Designing a nanobody against a DUF35 domain-containing protein

The target is a DUF35 domain-containing protein from Pseudomonadota.

Target sequence: MSNDQAPKDYRESLIHLEYQYTAGSATTTFLNQVKEGRLVGQACPKCQAVYVPPRGSCPRDGIATTIEVPLTDKGCIESFTVVHIPIPGNPIVPPYVCAMVRLDKANISFLHLIQGVEIDNIRIGMRIQAVWKPKEEWTHSLENIKWFAPIDEPDIDVSTLRFQAS

Starting nanobody, numbered sequentially along the chain: QVQLVESGGGLVQAGGSLRLSCAASGYTDSILMFGWFRQAPGKEREGVAAMLIFFGLLLYADSVKGRFTISRDKGKNTVYLQMDSLKPEDTATYYCAAIAKQEDGSITLQWGQGTQVTVSS

Structure prediction before any mutation:
């Protein structure tokens, strides 16, 4: 109790400040690569989990994700939903599919759009690849990828894609 | 599951401002995207603004760019829509929406009950 008078708020403050700095730097680095058409994840040096998009730290281990991991723009549909409402500022006509996309070698997924397939034919585990905007339109944003579209590869079993180190 | 409750609607004169709030409760760590949508009588529901939580990426309909701002209170799981320079054509019921990941890994679109905004000339 009195030995807990060490500045808890100070320690929490320091951890919070370091996390925010690493997250901001990781985001900037990632988006600089996206501007150039590259997807670069970050891996935890302890558990080797690959995060894309990276946030600068490993939520499992609480340490910085210091290892850069170049990734392809291929992956699979981990889960999806059909949306019947127009996207603000985007001309895509409903209905359209939002999916959790798991890039190859990544240990987390992120939300993006699926096009190029009839909605009735979309499957969990379907293999997909990014469809990019023209290079002259690229900015520091994941919007450089218009959507993911199917590729002619066999479906995978997404139950094998949990948070497992290699 | 996530539950969404909007507030802050009302009657305002053209050129005025309103701030809508959307409070999220339940499994809020699973929210991937917040959005504001609106529906005027006799019209289809349209997207107004959206925020992807992961990067804070902001999207706006062309009709509201420069006038509306979506923002988030990180500590309260509350999303706001600041509406400035309001016009009579902004009159609508405004809905908060979220795309959220369920415990079984599926993703769903959740809606609030809506809040009325009326802009008088």
């Amino acid at each position: 109790m009195s030995n807990d008078q060490a500045p808890k708020d100070y320690r929490e403050s320091l951890i919070h400040l370091e996390y925010q700095y690493t997250a901001g730097s990781a985001t900037t680095t990632f988006l600089n690569q996206v501007k150039e058409g590259r997807l670069v994840g970050q891996a935890c040096p302890k558990c080797q989990a690959v995060y894309v998009p990276p946030r600068g730290s490993c939520p499992r281990d609480g340490i910085a994700t210091t290892i850069e991991v170049p990734l392809t723009d291929k992956g699979c549909i981990e889960s999806f939903t059909v949306v019947h409402i127009p996207i603000p500022g985007n001309p895509i006509v409903p209905p359209y599919v939002c999916a959790m996309v798991r890039l190859d070698k990544a240990n987390i997924s992120f939300l993006h759009l699926i096009q190029g397939v009839e909605i009735d034919n979309i499957r969990i585990g379907m293999r997909i690849q990014a469809v990019w905007k023209p290079k002259e339109e690229w900015t520091h944003s994941l919007e450089n990828i218009k959507w993911f579209a199917p590729i002619d590869e066999p479906d995978i079993d997404v139950s094998t894609l949990r948070f497992q180190a290699s | 599951q996530v539950q969404l409750v909007e507030s802050g609607g009302g009657l305002v004169q053209a050129g005025g401002s309103l701030r809508l709030s959307c409070a999220a409760s339940g499994y809020t760590d699973s929210i991937l995207m917040f959005g504001w949508f609106r529906q005027a009588p006799g019209k289809e529901r349209e997207g107004v603004a959206a925020m992807l939580i992961f990067f804070g990426l902001l999207l706006y309909a062309d009709s509201v760019k420069g006038r509306f701002t979506i923002s988030r209170d990180k500590g309260k799981n509350t999303v706001y829509l600041q509406m400035d320079s309001l016009k009579p054509e902004d009159t609508a019921t405004y809905y908060c929406a979220a795309i959220a990941k369920q415990e079984d890994g599926s993703i769903t679109l959740q809606w609030g009950q809506g809040t009325q905004v009326t802009v008088s000339s």

All structures and outcomes here are computed rather than measured, and real binding may differ.

Problem. What follows from giving the nanobody tyrosine in place of Phe55, phenylalanine in place of Ile99 and Leu109, and serine in place of Thr108? Phe55 lies against target Pro53 and Leu142, and Ile99 against target Cys98 and Leu111. The other two only graze the target.

Solution. The design ranks about level with the start, which remains the parent, the best design so far. Tyr55 adds target Phe110 and a hydrogen bond to the Leu111 backbone, while Phe99 reaches target Thr81 and Phe109 meets Val83. Packing lost at binder Leu32 and Ala50 may offset these additions.

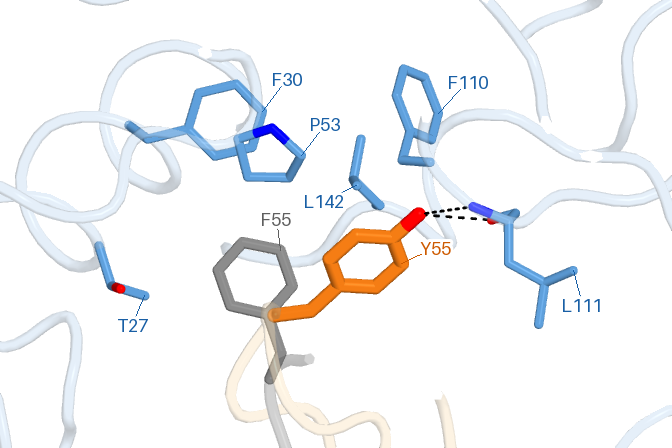
Tyrosine in place of Phe55 near target Pro53, Phe110 and Leu142, with the old side chain gray, the new one orange and the target blue. These views use one predicted model apiece and draw its polar contacts as dashes; the description keeps to bonds found in a majority of the models.

Problem. Binder Ile107, in CDR3, rests on target strand residues Ser79, Phe80, Thr81, Ala99 and Met100. What happens with asparagine in its place, plus tyrosine in place of Leu32, leucine in place of Phe55 and proline in place of Ser106? Leu32 touches target Met100 and Leu111, Phe55 meets Pro53 and Leu142, and Ser106 brushes Ser79.

Solution. The predicted loss is large. No reliable binding arrangement emerges, so new contacts cannot be read. A polar amide at the well-packed position 107 is one suspect among four.

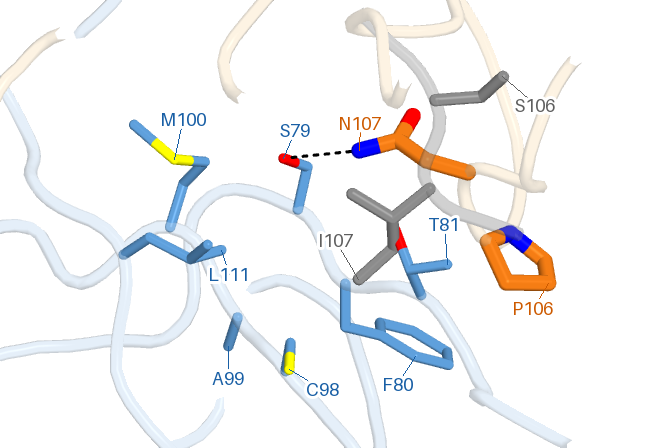
Asparagine in place of Ile107 and proline in place of Ser106, near target Ser79, Phe80 and Thr81.

Problem. How does the nanobody fare with phenylalanine in place of Ile107, arginine in place of Ser106 and valine in place of Phe54? The first two positions face target Ser79, while Phe54 contacts target Pro53, Arg55 and Ile108.

Solution. It ranks far lower and cannot be placed on the target with confidence. A rigid ring at 107 may fit the strands poorly, though either companion replacement could be responsible.

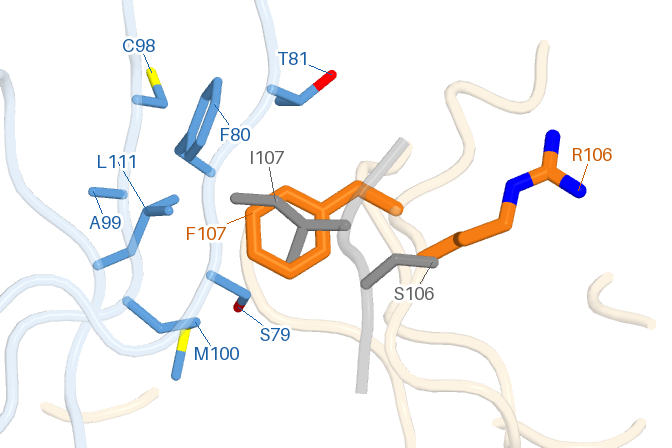
Phenylalanine in place of Ile107 and arginine in place of Ser106, near target Ser79, Thr81 and Met100.

Problem. What does asparagine in place of Ile107 do alone, where the isoleucine covers target Ser79 to Thr81, Ala99 and Met100?

Solution. It is predicted to weaken binding greatly, again leaving no dependable complex. Asparagine is not much smaller than isoleucine, so the likely cost is burying a polar group where hydrocarbon packs well.

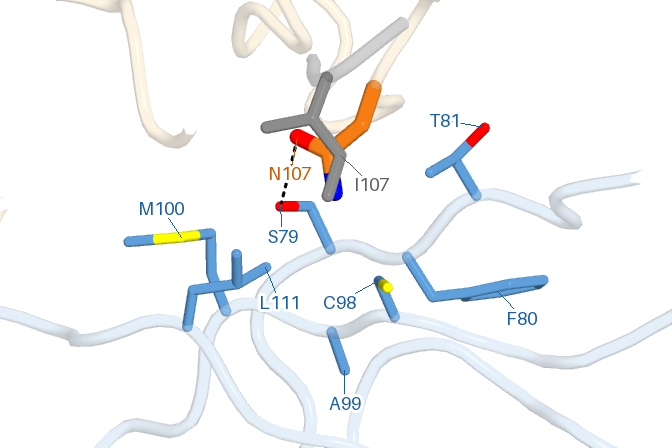
Asparagine in place of Ile107, beside target Phe80, Ala99 and Met100.

Problem. Binder Ala50, in CDR2, touches Pro88 in a target loop. What comes of phenylalanine in place of Ala50?

Solution. The design ranks lower, although the ring reaches target Ile87 as well as Pro88. The contacts do not explain this loss, but there may be too little room for a ring.

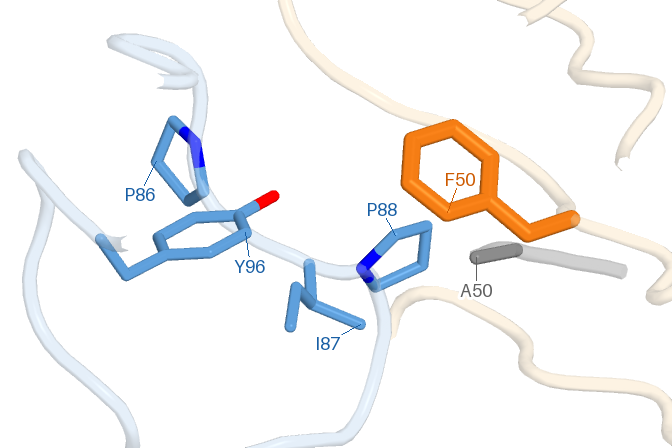
Phenylalanine in place of Ala50, beside target Ile87 and Pro88.

Problem. Consider isoleucine in place of Phe54, histidine in place of Phe55, phenylalanine in place of Leu59 and leucine in place of Gly105. Both old rings touch target Pro53, Leu59 skims target Ile87, Pro88 and Glu143, and the Gly105 backbone hydrogen bonds to target Ser79. Where does this design rank?

Solution. It falls far below the parent, with no trustworthy placement. Removing both phenyl rings may cost packing, and losing glycine may strain CDR3, but these effects cannot be separated.

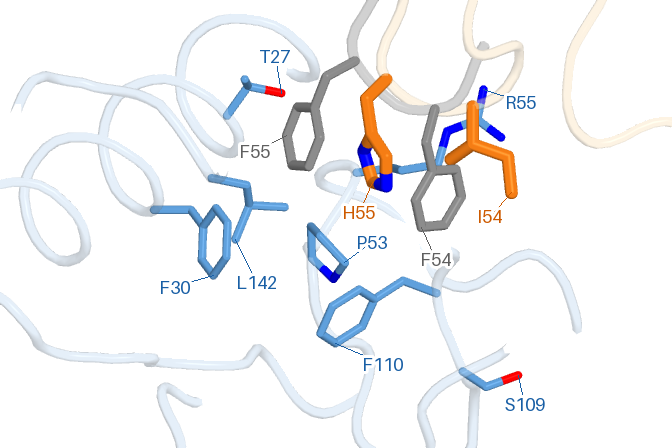
Histidine in place of Phe55 and isoleucine in place of Phe54, near target Pro53, Arg55 and Leu142.

Problem. What about aspartate in place of Phe54, tryptophan in place of Phe55, tyrosine in place of Lys101 and leucine in place of Ile107? The phenylalanines share target Pro53, Lys101 forms a salt bridge with target Glu78, and Ile107 lies across the strands.

Solution. The predicted gain is large, and this design becomes the parent. Trp55 spreads over target Phe30, Pro53, Phe110 and Leu142 and hydrogen bonds to the Leu111 backbone. Tyr101 trades the salt bridge for a hydrogen bond to target Ser79 and packing against Ser79 and Met100. Leu107 stays on target Ser79 to Thr81, its backbone now bonding to Thr81. Asp54 makes little contact, and binder Gly105 loses its hydrogen bond. Rings that both pack and hydrogen bond plausibly suit this partly polar surface, though no single replacement can claim the credit.

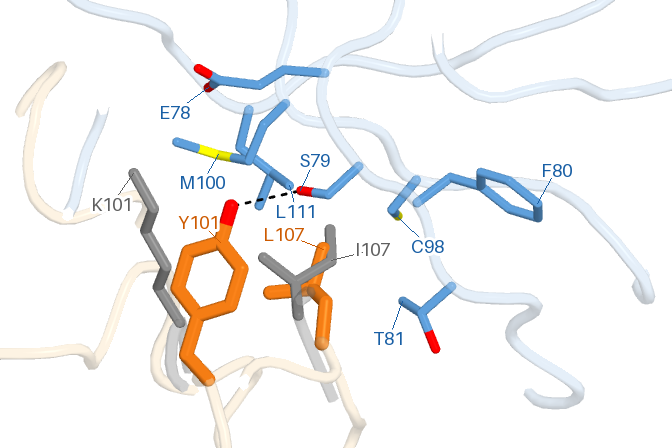
Leucine in place of Ile107 and tyrosine in place of Lys101, near target Glu78, Ser79, Thr81 and Met100.

Problem. Binder Leu32 now rests on target Met100 and Leu57 on target Glu143, while Leu59 makes only glancing contact. What results from glycine in place of Leu32, phenylalanine in place of Leu57 and isoleucine in place of Leu59?

Solution. Predicted binding is essentially unchanged, and the parent stays. Phe57 adds target Leu142, and Ile59 settles against target Pro88 and Gly89. Gly32 gives up Met100, binder Tyr60 loses a backbone hydrogen bond to Gly89, and Tyr101 moves its hydrogen bond to target Glu78. These changes may simply cancel.

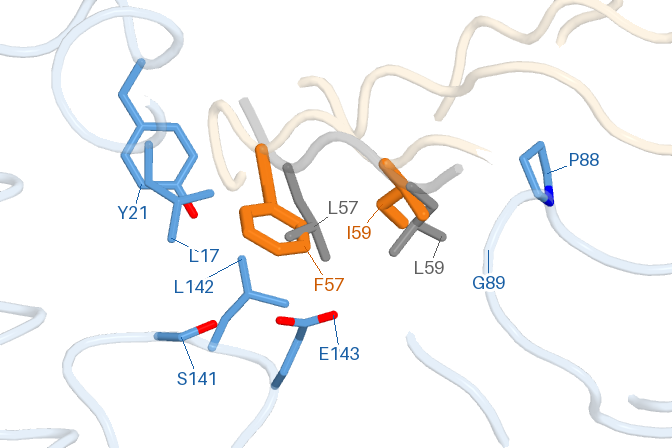
Phenylalanine in place of Leu57 and isoleucine in place of Leu59, near target Pro88, Leu142 and Glu143.

Problem. What is the effect of phenylalanine in place of Leu32, the CDR1 residue lying against target Met100?

Solution. It is predicted to strengthen binding and is carried forward. Phe32 covers target Met100 and Leu111, and binder Leu107 now reaches Met100 too. The larger side chain probably fills this hydrophobic patch more fully.

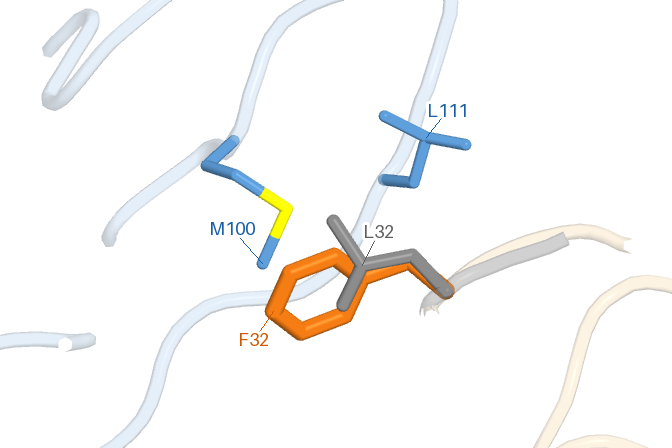
Phenylalanine in place of Leu32, beside target Met100 and Leu111.

Problem. Suppose the binder has serine in place of Tyr27, leucine in place of Trp55, glutamate in place of Ile99 and tryptophan in place of Leu109. Trp55 contacts target Pro53, Phe110 and Leu142, Ile99 contacts target Cys98 and Leu111, and the others touch little or nothing. What happens?

Solution. The design ranks far lower, and its position on the target is uncertain. A charge beside nonpolar Cys98 and Leu111 is a plausible cause, as is losing the broad tryptophan ring.

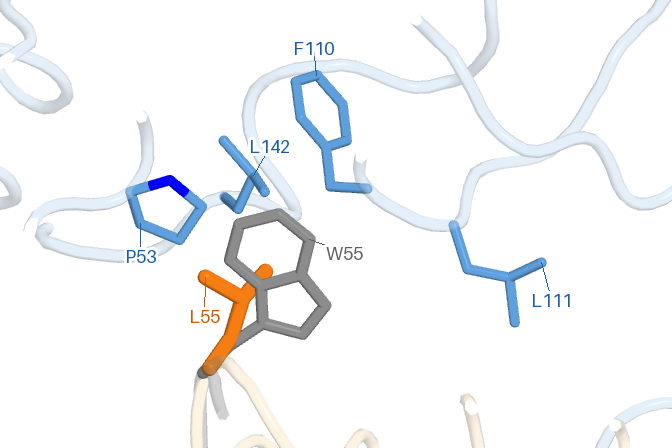
Leucine in place of Trp55, overlaid on the parent's pose near target Pro53, Phe110 and Leu142.

Problem. How do glycine in place of Ser30, glutamate in place of Asp54 and phenylalanine in place of Trp55 fare together? Ser30 has no steady partner, Asp54 grazes target Arg55, and Trp55 sits on target Pro53, Phe110 and Leu142.

Solution. They bring a predicted loss. Yet Glu54 gains a salt bridge to Arg55, Phe55 keeps the tryptophan's partners and adds target Phe30, and Gly30 stays clear of the target. The contacts offer no evident reason for the decline.

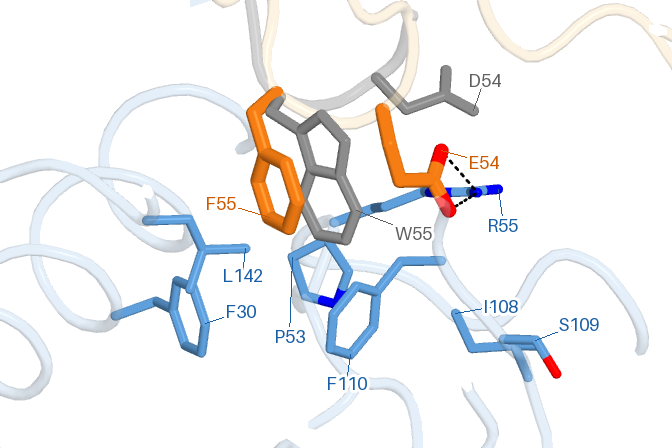
Phenylalanine in place of Trp55 and glutamate in place of Asp54, near target Pro53, Arg55 and Phe110.

Problem. Take glycine in place of Ser30, leucine in place of both Phe32 and Met33, and arginine in place of Tyr101. Ser30 is off the interface, Phe32 covers target Met100 and Leu111, Met33 brushes Leu111, and Tyr101 engages target Ser79 and Met100. How does the ranking respond?

Solution. It drops sharply, and the nanobody shifts on the target. Both leucines pack against Leu111, but Arg101 only skims target Met100, Ser109 and Ala165. Losing the tyrosine's hold probably contributes, along with undoing the favorable ring at 32.

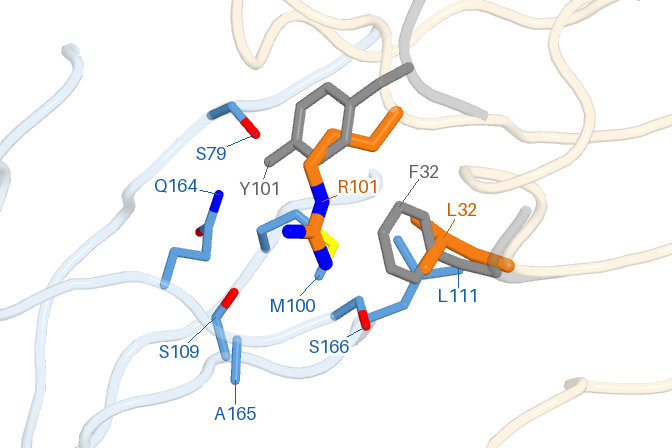
Arginine in place of Tyr101 and leucine in place of Phe32, near target Ser79, Met100 and Leu111.

Problem. Binder Met33 hardly reaches target Leu111. What does leucine in place of Met33 do by itself?

Solution. The design ranks about the same and is not kept. Leu33 packs against target Ile87 and Leu111, while binder Tyr101 slips off target Met100, perhaps an even trade. This replacement alone therefore does not account for the preceding loss.

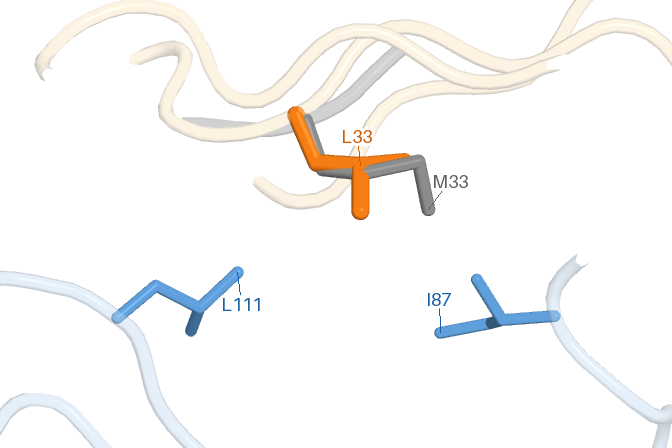
Leucine in place of Met33, beside target Ile87 and Leu111.

Problem. What follows from leucine in place of Phe32, phenylalanine in place of Trp55 and arginine in place of Tyr101? Phe32 and Tyr101 share target Met100, Tyr101 bonds to target Ser79, and Trp55 lies on the patch around target Phe110.

Solution. Binding is predicted to weaken greatly. Leu32 and Phe55 retain their predecessors' partners, while Arg101 keeps Met100 and exchanges Ser79 for the backbone of target Ala165. With so many contacts surviving, the larger aromatic surfaces may simply fit more closely.

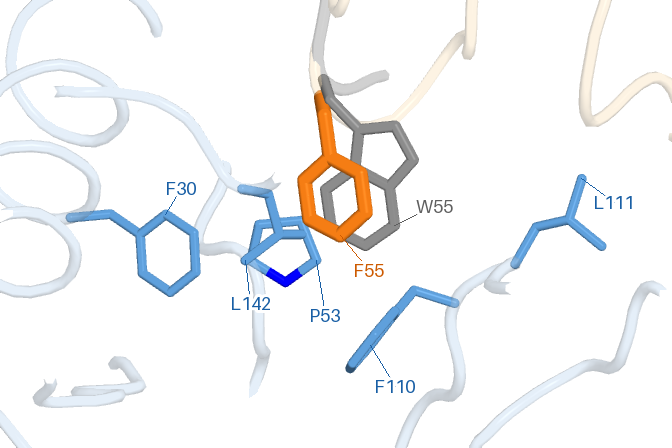
Phenylalanine in place of Trp55, near target Phe30, Pro53, Phe110 and Leu142.

Problem. Binder Phe32 lies on target Met100 and Leu111, while Met33 and Leu52 just brush Leu111. What comes of histidine in place of Phe32, leucine in place of Met33 and isoleucine in place of Leu52?

Solution. The design ranks higher and becomes the parent. His32 keeps both partners, Leu33 packs against target Ile87 and Leu111, and Ile52 remains marginal. Binder Asp54 now meets target Phe110 and hydrogen bonds to the Leu111 backbone, and Trp55 reaches target Glu143. Since Leu33 alone is neutral, the gain presumably needs at least one of its companions, perhaps to seat CDR2 better.

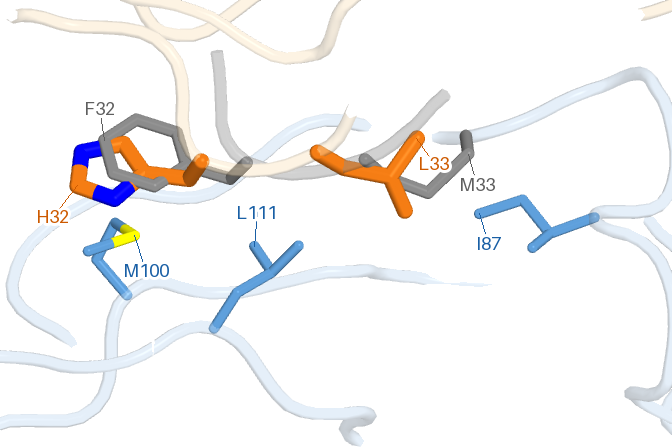
Histidine in place of Phe32 and leucine in place of Met33, near target Ile87, Met100 and Leu111.

Problem. Where does a design rank with phenylalanine in place of Trp55, glycine in place of Leu57 and arginine in place of Tyr101? Trp55 touches target Phe110, His112, Leu142 and Glu143 and bonds to the Leu111 backbone. Leu57 rests on Glu143, and Tyr101 on target Ser79, Met100 and Ala165.

Solution. It ranks lower. Phe55 keeps only Leu142 and Glu143, and its ring cannot donate the hydrogen bond, while Gly57 nearly loses contact. Arg101 forms a salt bridge with target Glu78 and hydrogen bonds to Ser109 and the Ala165 backbone, but these apparently do not repay what is lost.

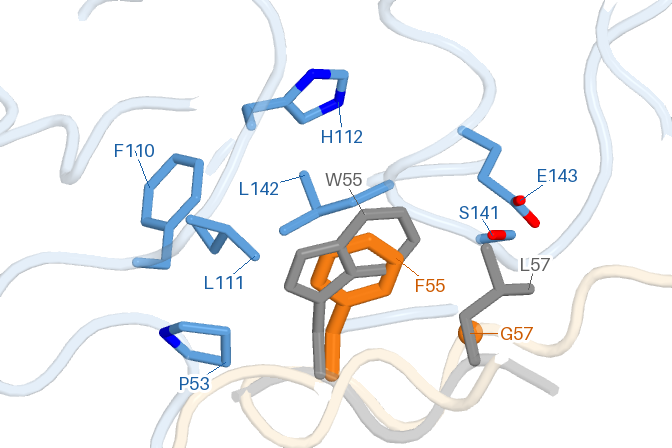
Phenylalanine in place of Trp55 and glycine in place of Leu57, near target Phe110, Leu142 and Glu143.

Problem. Binder Thr108 lightly touches target Thr81. What happens with serine in place of Thr108?

Solution. The ranking holds roughly steady, and the parent is retained. Serine makes the same faint contact, so the threonine's methyl group seems to matter little.

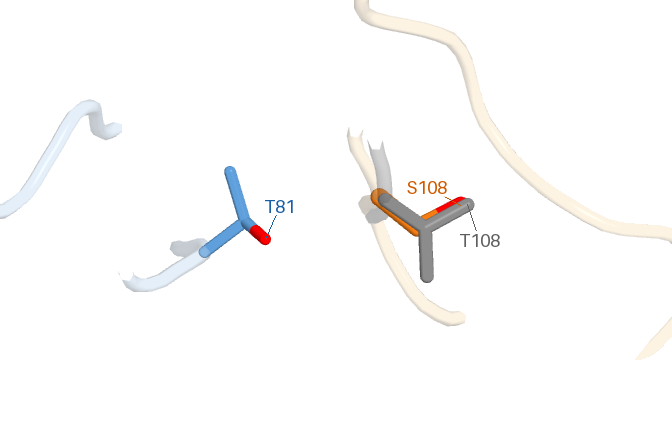
Serine in place of Thr108, beside target Thr81.

Problem. What results from arginine in place of Leu33, threonine in place of Ala50, isoleucine in place of Trp55 and serine in place of Leu107? In that order, the old residues touch target Ile87 and Leu111, Pro88, the Phe110 patch, and Ser79 to Thr81 with Met100.

Solution. A large predicted loss follows, with no convincing bound structure. Charged or polar groups at 33 and 107 probably disrupt nonpolar packing, and isoleucine lacks tryptophan's breadth and ring NH. Their separate shares are unknown.

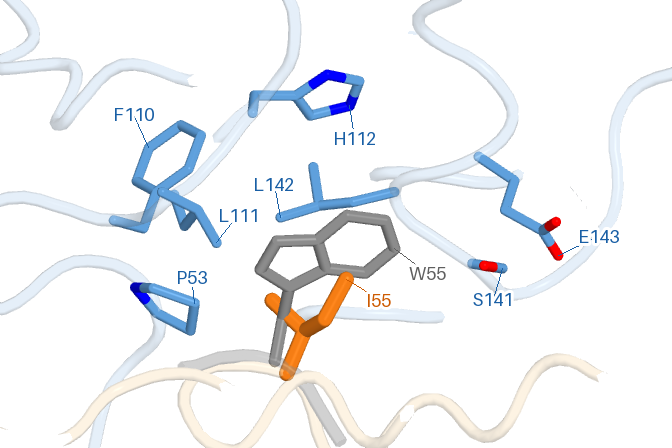
Isoleucine in place of Trp55, overlaid on the parent's pose near target Phe110, Leu111 and Leu142.

The best design overall carries His32, Leu33, Ile52, Asp54, Trp55, Tyr101 and Leu107. It ranks far above the start, and its interface is predicted with confidence.

Final sequence: QVQLVESGGGLVQAGGSLRLSCAASGYTDSIHLFGWFRQAPGKEREGVAAMIIDWGLLLYADSVKGRFTISRDKGKNTVYLQMDSLKPEDTATYYCAAIAYQEDGSLTLQWGQGTQVTVSS

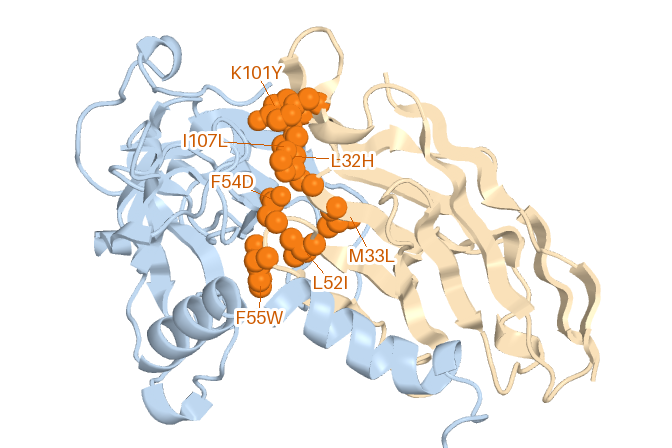
The final complex, with the target pale blue, the binder pale orange and side chains that differ from the start as orange spheres.

The predictions favor a binder that covers this target's strands with nonpolar surface and adds hydrogen bonds alongside. Binder position 107 suits a branched aliphatic side chain against target Ser79 to Thr81. Tryptophan is favored at 55, packing on target Phe110 and bonding to the Leu111 backbone, and tyrosine at 101, spanning target Ser79 and Met100, although evidence for both comes from combined replacements. Position 32 does best with a flat ring over target Met100 and Leu111. Binder Leu33, Asp54 and Ile99 also gather around Leu111, while framework Phe37, Arg45 and Trp111 lean on target Ile85.

The predictions disfavor asparagine at 107 and a bulky ring in place of the small Ala50. Every design with arginine at 101, or with tryptophan taken away from 55, also ranks lower, even when a new salt bridge appears. Added contacts alone are a poor guide here, and the higher-ranking designs keep their aromatic and aliphatic packing intact.